# Side-chain replacements in a minibinder for a bacterial TIR domain

The target, a TIR domain-containing protein from Gammaproteobacteria, posed a problem of mixed chemistry. Its site combined nonpolar patches, charged side chains and exposed backbone, so a binder had to cover oily surface while leaving polar groups with suitable partners. All structures here were predicted, and every effect on binding was judged by computation, not measured.

Target sequence: MVQFTTFDDLRRFNTNLRSNSQAILKASRTKSNKDTFLSHSSKDAEYLPGVIELLENHGASVYCDLGDDRMPETPNPETALIIKNQIKESRKLVVFVTTNSKDSKWVPWELGIGDASLSMSNVALLPAATTSYEQTWAKQEYLGIYRHIVWGQMQGDAKFSWLVYNYHDNTATRLRDWLR

Starting binder sequence: MRKYTKEEIEKHEKEDKKFLKEFYKRDRKFREIFKRILDYFENPGKYTEEEVKKLEKDYKEVMKGLKKDAKEINKKGKQKYEYHGGYIKESEED

The two are predicted to dock like this:
Amino acid sequence: MVQFTTFDDLRRFNTNLRSNSQAILKASRTKSNKDTFLSHSSKDAEYLPGVIELLENHGASVYCDLGDDRMPETPNPETALIIKNQIKESRKLVVFVTTNSKDSKWVPWELGIGDASLSMSNVALLPAATTSYEQTWAKQEYLGIYRHIVWGQMQGDAKFSWLVYNYHDNTATRLRDWLR
Amino acid sequence: MRKYTKEEIEKHEKEDKKFLKEFYKRDRKFREIFKRILDYFENPGKYTEEEVKKLEKDYKEVMKGLKKDAKEINKKGKQKYEYHGGYIKESEED
Repeated sequence: MVQFTTFDDLRRFNTNLRSNSQAILKASRTKSNKDTFLSHSSKDAEYLPGVIELLENHGASVYCDLGDDRMPETPNPETALIIKNQIKESRKLVVFVTTNSKDSKWVPWELGIGDASLSMSNVALLPAATTSYEQTWAKQEYLGIYRHIVWGQMQGDAKFSWLVYNYHDNTATRLRDWLR
Repeated sequence: MRKYTKEEIEKHEKEDKKFLKEFYKRDRKFREIFKRILDYFENPGKYTEEEVKKLEKDYKEVMKGLKKDAKEINKKGKQKYEYHGGYIKESEED
């Protein structure tokens, strides 16, 4: 069984998170030596230190564009090319998806840019939900096209771990291995 | 969770392989189209008005197919999860 992360989980990942939140966010704004581009809604800013910590504890060096308030509501060529250049220099794209972003017109474009630039296997969604169970799988347009970062247990493992899950064939790669 | 016979599992796996082959073809086509759209954004003078109209048409067509594929993948993924007894296998993909 796979479980989405919850907003409470993200708050708990780093018990000192509030004391370190600004340092984590500041470091993530530096593009140099970053291998993972993190896409997110500006409305999810309070969760970003937890997301970054999760990914970096599994081997990522995270770059995210924190507060580019200039982003228009709908895609345009200029903004799409800026995102393309940011993604092109990364090895992985992670799109943090919440109720603030599920109706975003940019999420499909970012996924498409990532797929075209990095290939499908290097793109993953990180969904967050109110509960540990996903209850809206069938309602998400892009569910199942791309891999999801989830909390789950692989066959033969004694413990749950963070997985990059592929709906195509019910397989996963451990997040640490995927981020290498 | 429903039990599946060996015969039922084999049938589903064969159908899944056929579906996934067609989906991966469409995904490759999507990547080609999307790369050309991005190239058009970078180099608008490279493309005629007719070529842009064709890109828009091709994009709309492939997106319709991918939306249908996404629904089928979700349906089949739930089914695969069930016939593997709720276990997730490690990816062999590199």

The 94-residue binder met the target with two helices and a tail. Its first helix lay across the target's helical residues from P77 to A116, its second approached the target's loops around I145 and H168, and its tail ran beside the target's N170 to A172. Each mutant was made from the best design so far and compared with it.

## Mutant 1: E to D at position 42

Replacing E with D at position 42 left predicted binding about the same. In the binder's first helix, E42 had rested against the target's L81 and formed a salt bridge with its K84. Aspartate, one methylene shorter, kept the bridge but lost the L81 contact, which suggested that this packing mattered little. The starting design was retained.

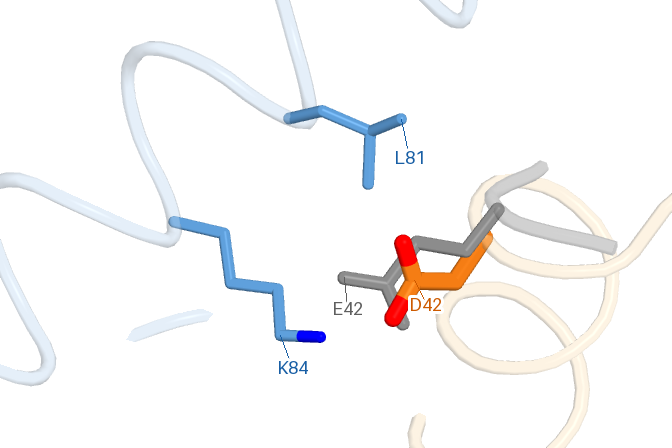
E to D at position 42 beside the target's L81 and K84, with the old side chain gray, the new one orange and target residues blue. Throughout, dashed lines are the polar contacts of just the one model drawn; only those that persist from model to model count as bonds in the text.

## Mutant 2: L to F at position 38, I to V at position 88

With L to F at position 38 and I to V at position 88, the design ranked about level with the start. In the first helix, L38 had touched the target's K84 and I113, and the larger ring also reached A80, L81 and W109. In the tail, valine kept isoleucine's backbone hydrogen bond to the target's Q155 and its packing with Y165, T171 and A172, but lost M154. A gain and a loss may have cancelled, or neither may have mattered. Neither replacement was kept.

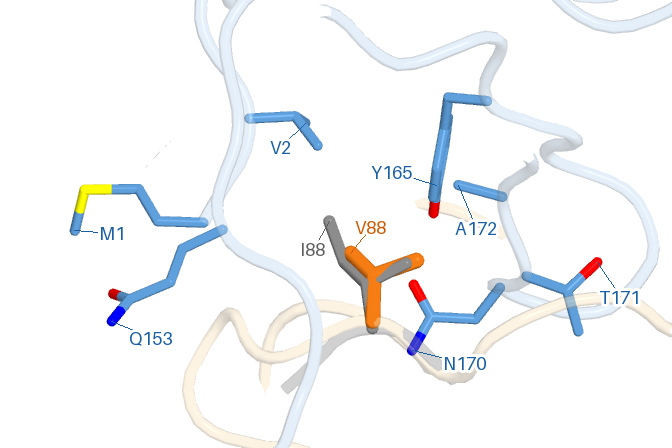
I to V at position 88, with the target's Y165, T171 and A172 among the residues drawn.

## Mutant 3: G to I at position 86, I to T at position 88

The pairing of G to I at position 86 with I to T at position 88 was predicted to impair binding. The binder's G86 had made a backbone hydrogen bond with the target's M1, which isoleucine only grazed. T88 retained just the target's M154 from the contacts of I88, and the binder's Y87 and K89 lost their backbone bonds to the target's N170. The tail seemed to have loosened, perhaps because a branched residue could not adopt glycine's conformation, though the two effects were not separated. Both replacements were dropped.

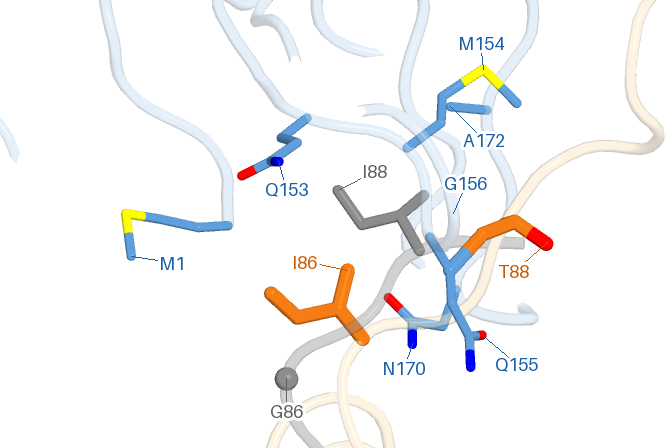
G to I at position 86 and I to T at position 88, near the target's M1, M154, Q155 and N170.

## Mutant 4: Y to H at position 24, L to Y at position 66

Predicted binding was far weaker after Y to H at position 24 and L to Y at position 66. In the first helix, Y24 had both packed against and hydrogen-bonded to the target's H168, while L66 in the second helix had only brushed the target's I145. The mutant gave no reliable bound arrangement, so its contacts could not be read. A shorter histidine might have missed its partner, or a bulky tyrosine might have crowded the interface. The starting design stayed in place.

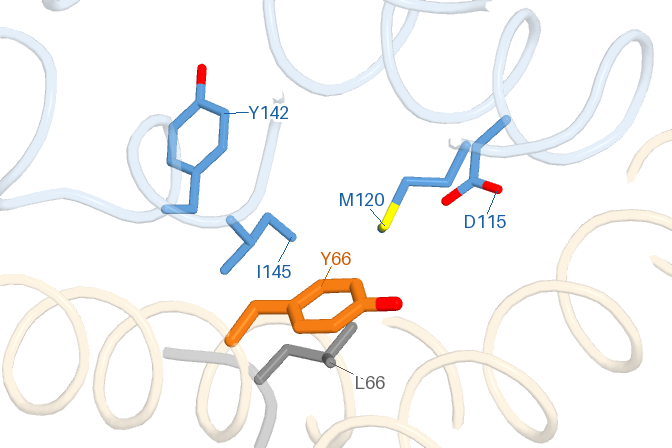
L to Y at position 66, shown with the target's D115, M120, Y142 and I145.

## Mutant 5: R to Y at position 31, I to V at position 88

A mutant carrying R to Y at position 31 and I to V at position 88 ranked lower. In the first helix, R31 had lain against the target's D115 and A116 and formed a salt bridge with D115. Uncharged tyrosine kept only A116. V88 preserved the contacts of I88 and added a backbone bond to the target's Q153. Since valine had also appeared in mutant 2 without a net penalty, the lost salt bridge was the likelier cause. The pair was discarded.

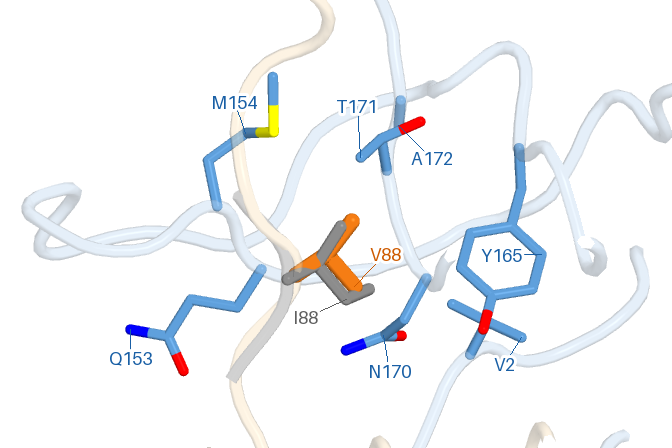
I to V at position 88, among target residues including Q153, M154, Y165 and A172.

## Mutant 6: K to L at position 35, Y to E at position 81

Changing K to L at position 35 and Y to E at position 81 had no clear effect on predicted binding. Leucine in the first helix touched the target's A116 as lysine had, so that contact apparently needed no charge. In the second helix, Y81 had hydrogen-bonded to the backbone of the target's M1 and packed with M1 and N170, whereas glutamate found no lasting partner. Those contacts seemed dispensable, unless the leucine compensated. Neither change went forward.

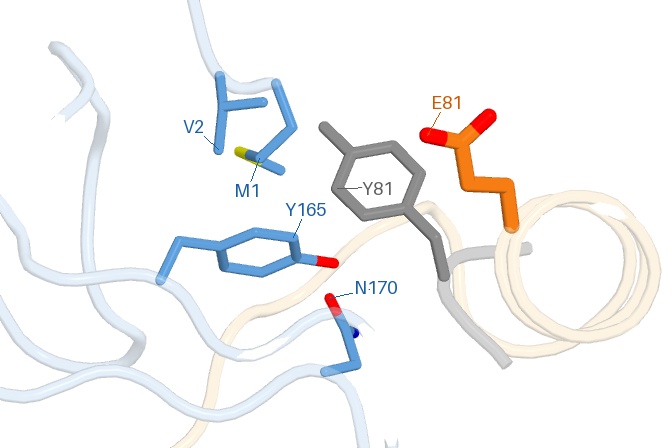
Y to E at position 81, with the target's M1, V2, Y165 and N170.

## Mutant 7: F to L at position 34, K to E at position 80

The design with F to L at position 34 and K to E at position 80 was predicted to bind more weakly. Leucine in the first helix kept phenylalanine's contacts with the target's W109, G112 and I113, losing only A116. In the second helix, K80 had hydrogen-bonded to the backbone of the target's H168 and lain against H168 and D169, but glutamate merely skimmed N170. A carboxylate cannot donate that bond and may have been repelled by D169. This was a plausible cause, though not an isolated one, and both replacements were set aside.

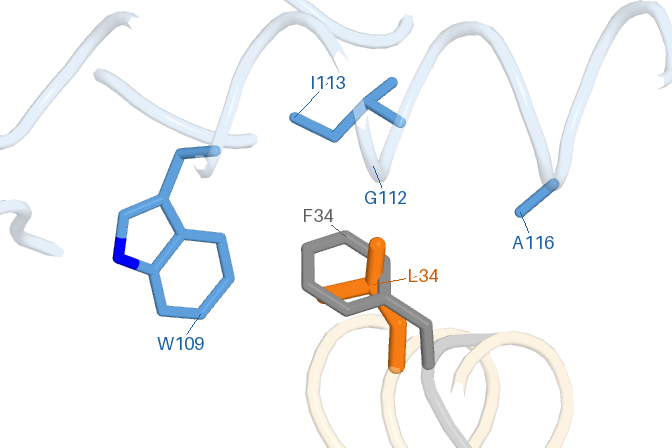
F to L at position 34, facing the target's W109, G112, I113 and A116.

## Mutant 8: E to H at position 93

The ranking was essentially unchanged by E to H at position 93. Near the end of the tail, E93 had made only glancing contact with the target's R147, and histidine made no consistent contact. The position appeared too peripheral to matter much, and the starting design remained the best so far.

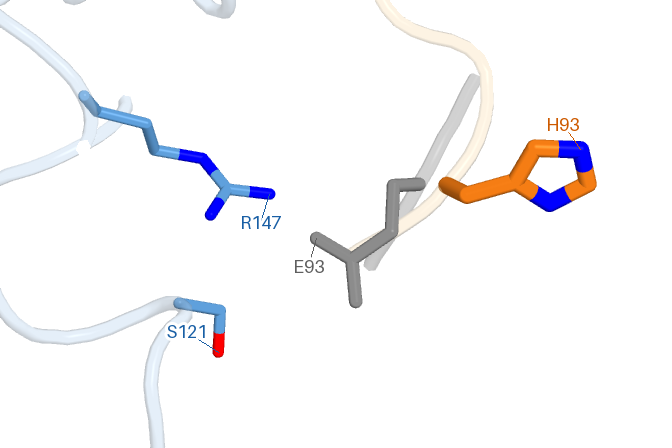
E to H at position 93, with the target's S121 and R147.

## Mutant 9: I to F at position 73

On its own, I to F at position 73 weakened predicted binding. In the second helix, I73 had fitted against the target's G144, Y167 and H168. Phenylalanine touched I145 and H168 instead, and the binder's Y24 lost its packing with H168. Although the binder's L66 and A70 picked up contacts, the ring apparently suited this space less well than a compact branched chain. Isoleucine stayed.

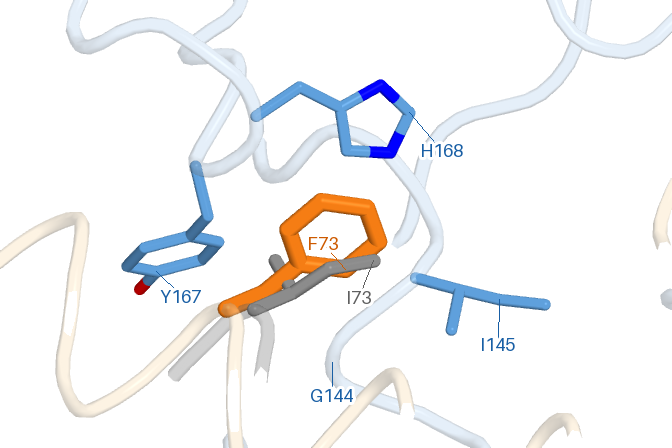
I to F at position 73, beside the target's G144, I145, Y167 and H168.

## Mutant 10: R to H at position 31, Y to D at position 81

Together, R to H at position 31 and Y to D at position 81 were predicted to impair binding. H31 touched the target's A116 and hydrogen-bonded to the backbone of D115, but the salt bridge was gone. D81 lost tyrosine's contacts with the target's M1 and N170, as glutamate had in mutant 6 without a net cost. Both replacements of R31 had thus accompanied a lower rank, pointing to a need for positive charge opposite D115, though neither was tested alone. This pair was not kept.

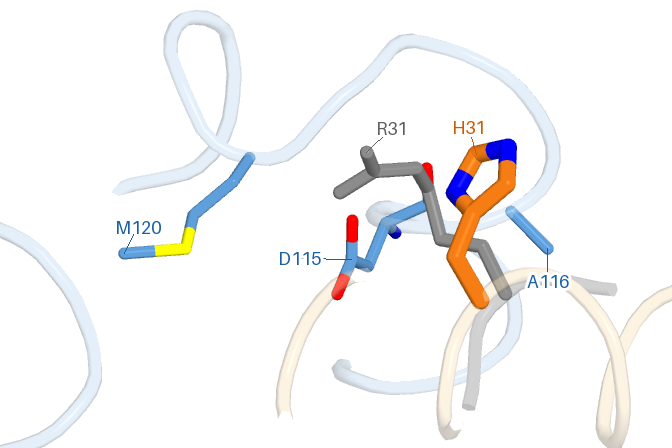
R to H at position 31, near the target's D115, A116 and M120.

## Mutant 11: E to D at position 90

After E to D at position 90, predicted binding was much as before. In the tail, E90 had touched the target's M154 and formed a salt bridge with R174, while sitting near the like-charged D177. Aspartate kept only M154, and the binder's S91 gained hydrogen bonds to the target's A172 and T173. Losing an attraction and a repulsion together may have evened out. The replacement was not adopted.

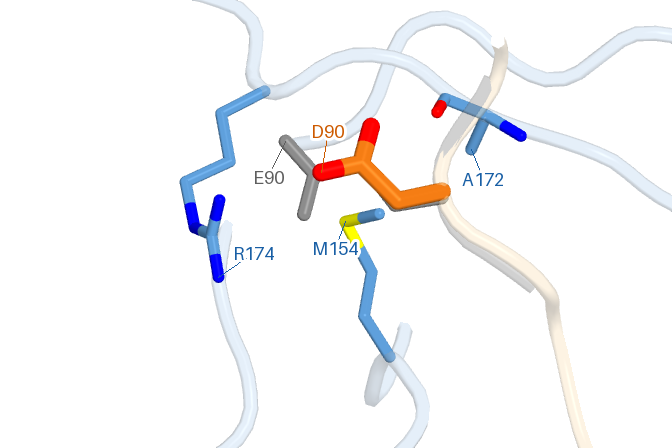
E to D at position 90, with the target's M154, A172 and R174.

## Mutant 12: D to M at position 27

The single replacement of D to M at position 27 was predicted to improve binding. In the first helix, D27 had placed a carboxylate against the target's nonpolar M120 and close to its negative D115. Methionine removed that like-charge pairing, kept M120 and reached the target's I145, which the binder's L66 now also contacted. Relief of repulsion and better nonpolar packing probably both helped, despite a few contacts lost elsewhere. This became the best design so far.

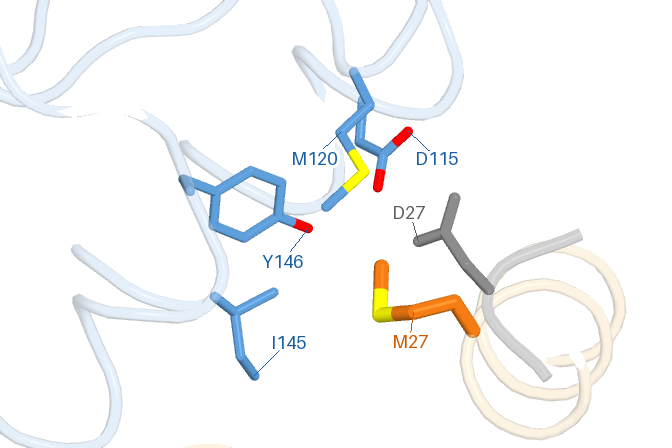
D to M at position 27, among the target's D115, M120, I145 and Y146.

## Mutant 13: A to G at position 70, E to M at position 90

Adding A to G at position 70 and E to M at position 90 to the M27 design scarcely moved its rank. In the second helix, A70 had packed with the target's Y142 and I145, while glycine, lacking the methyl group, only grazed E141 and I145. M90 kept the target's M154 but lost the charge interactions with R174 and D177, again suggesting that these were worth little on balance. Neither replacement was carried forward.

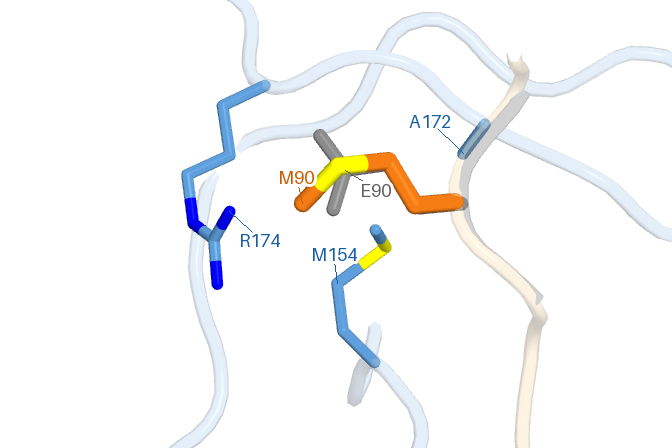
E to M at position 90, shown with the target's M154, A172 and R174.

## Mutant 14: F to I at position 34, Y to I at position 87

With F to I at position 34 and Y to I at position 87, the binder was predicted to bind more tightly. I34 touched the same target residues as F34 had in the M27 design: W109, G112 and I113. In the tail, I87 likewise kept tyrosine's packing with the target's Q155 and backbone bond to N170. These unchanged partners did not explain the gain. Elsewhere, the binder's M27, L38 and M63 gained contacts with the target's Y146, K84 and P108, respectively, so the helices may have settled differently. Neither replacement could be credited alone, and both were kept.

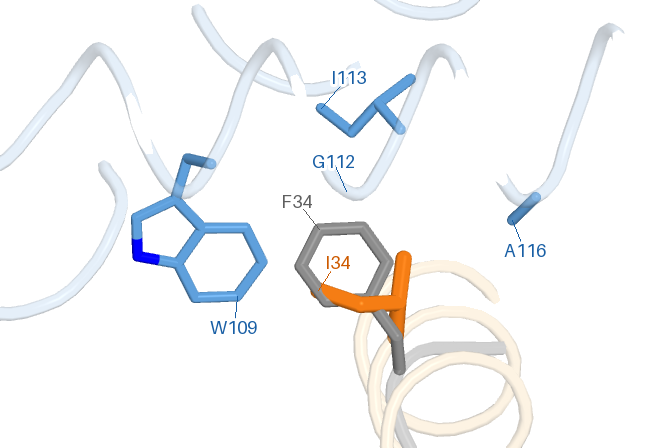
F to I at position 34, opposite the target's W109, G112, I113 and A116.

## Mutant 15: G to R at position 77, I to K at position 88

Predicted binding was stronger than for mutant 14 once G to R at position 77 and I to K at position 88 were added. In the second helix, G77 had hardly reached the target's Y167, whereas arginine's long chain lay against both Y165 and Y167. K88 gave up most of isoleucine's contacts, touching the target's T171 and forming backbone bonds with N170 and A172.

The tail appeared to have slipped by one residue, since the binder's I87 now held the former place of I88, against the target's M154, Y165, T171 and A172 and bonded to Q155. The binder's M63 and K67 also gained contacts with the target's Y142 and E141. Either replacement could have driven the gain, and both were kept.

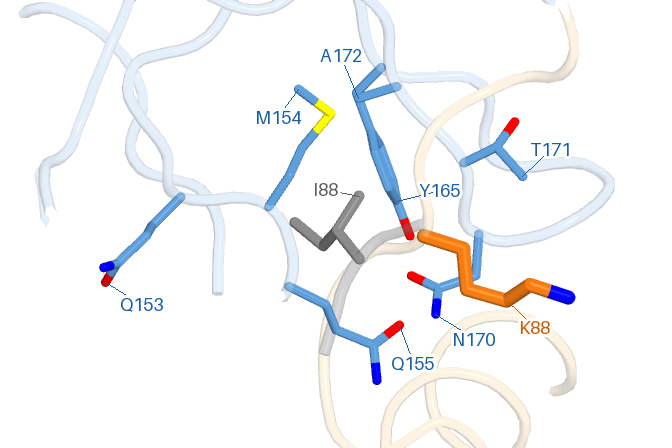
I to K at position 88, with target residues including M154, N170, T171 and A172.

## The final design

Mutant 15 was the best design overall, ranking far higher than the start with a confidently predicted interface. It carried D to M at position 27, F to I at 34, G to R at 77, Y to I at 87 and I to K at 88.

Final binder sequence: MRKYTKEEIEKHEKEDKKFLKEFYKRMRKFREIIKRILDYFENPGKYTEEEVKKLEKDYKEVMKGLKKDAKEINKKRKQKYEYHGGIKKESEED

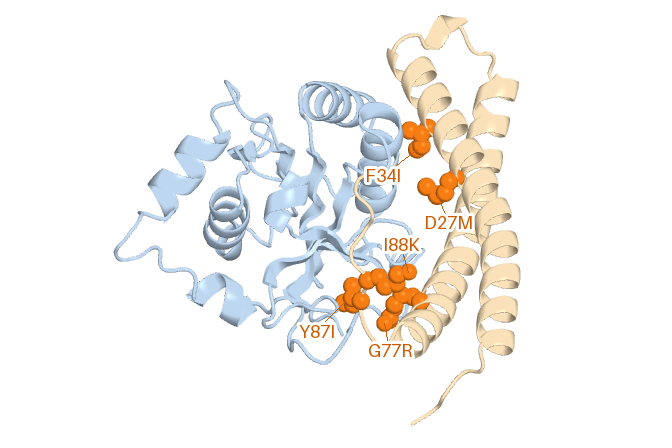
The final complex, with the target pale blue, the binder pale orange and the side chains that differ from the start as orange spheres.

## What this target wanted from a binder

Along the first helix, the predictions favored nonpolar side chains: methionine at position 27 against the target's M120, I145 and Y146, and the binder's I34, I37, L38 and F41 over the patch around the target's W109 and I113. Around the target's H168, the better designs retained the binder's Y24 and K80 as hydrogen-bond partners and a compact isoleucine at 73. Arginine at 31 paired with the target's D115, and arginine at 77 covered its Y165 and Y167, although the evidence for each came from paired replacements.

In the tail, the models favored backbone pairing with the target's Q155, N170 and A172, plus a branched nonpolar residue facing M154 and Y165, supplied from either position 87 or 88. Binder positions 90 and 93 were tolerant, and the salt bridge to the target's K84 survived a shorter acid at 42.

The predictions argued against an acid at binder position 27 and phenylalanine at 73. Less directly, they discouraged losing the positive charge at 31, reversing it at 80, replacing the glycine at 86 in a way that loosened the tail, and combining histidine at 24 with tyrosine at 66.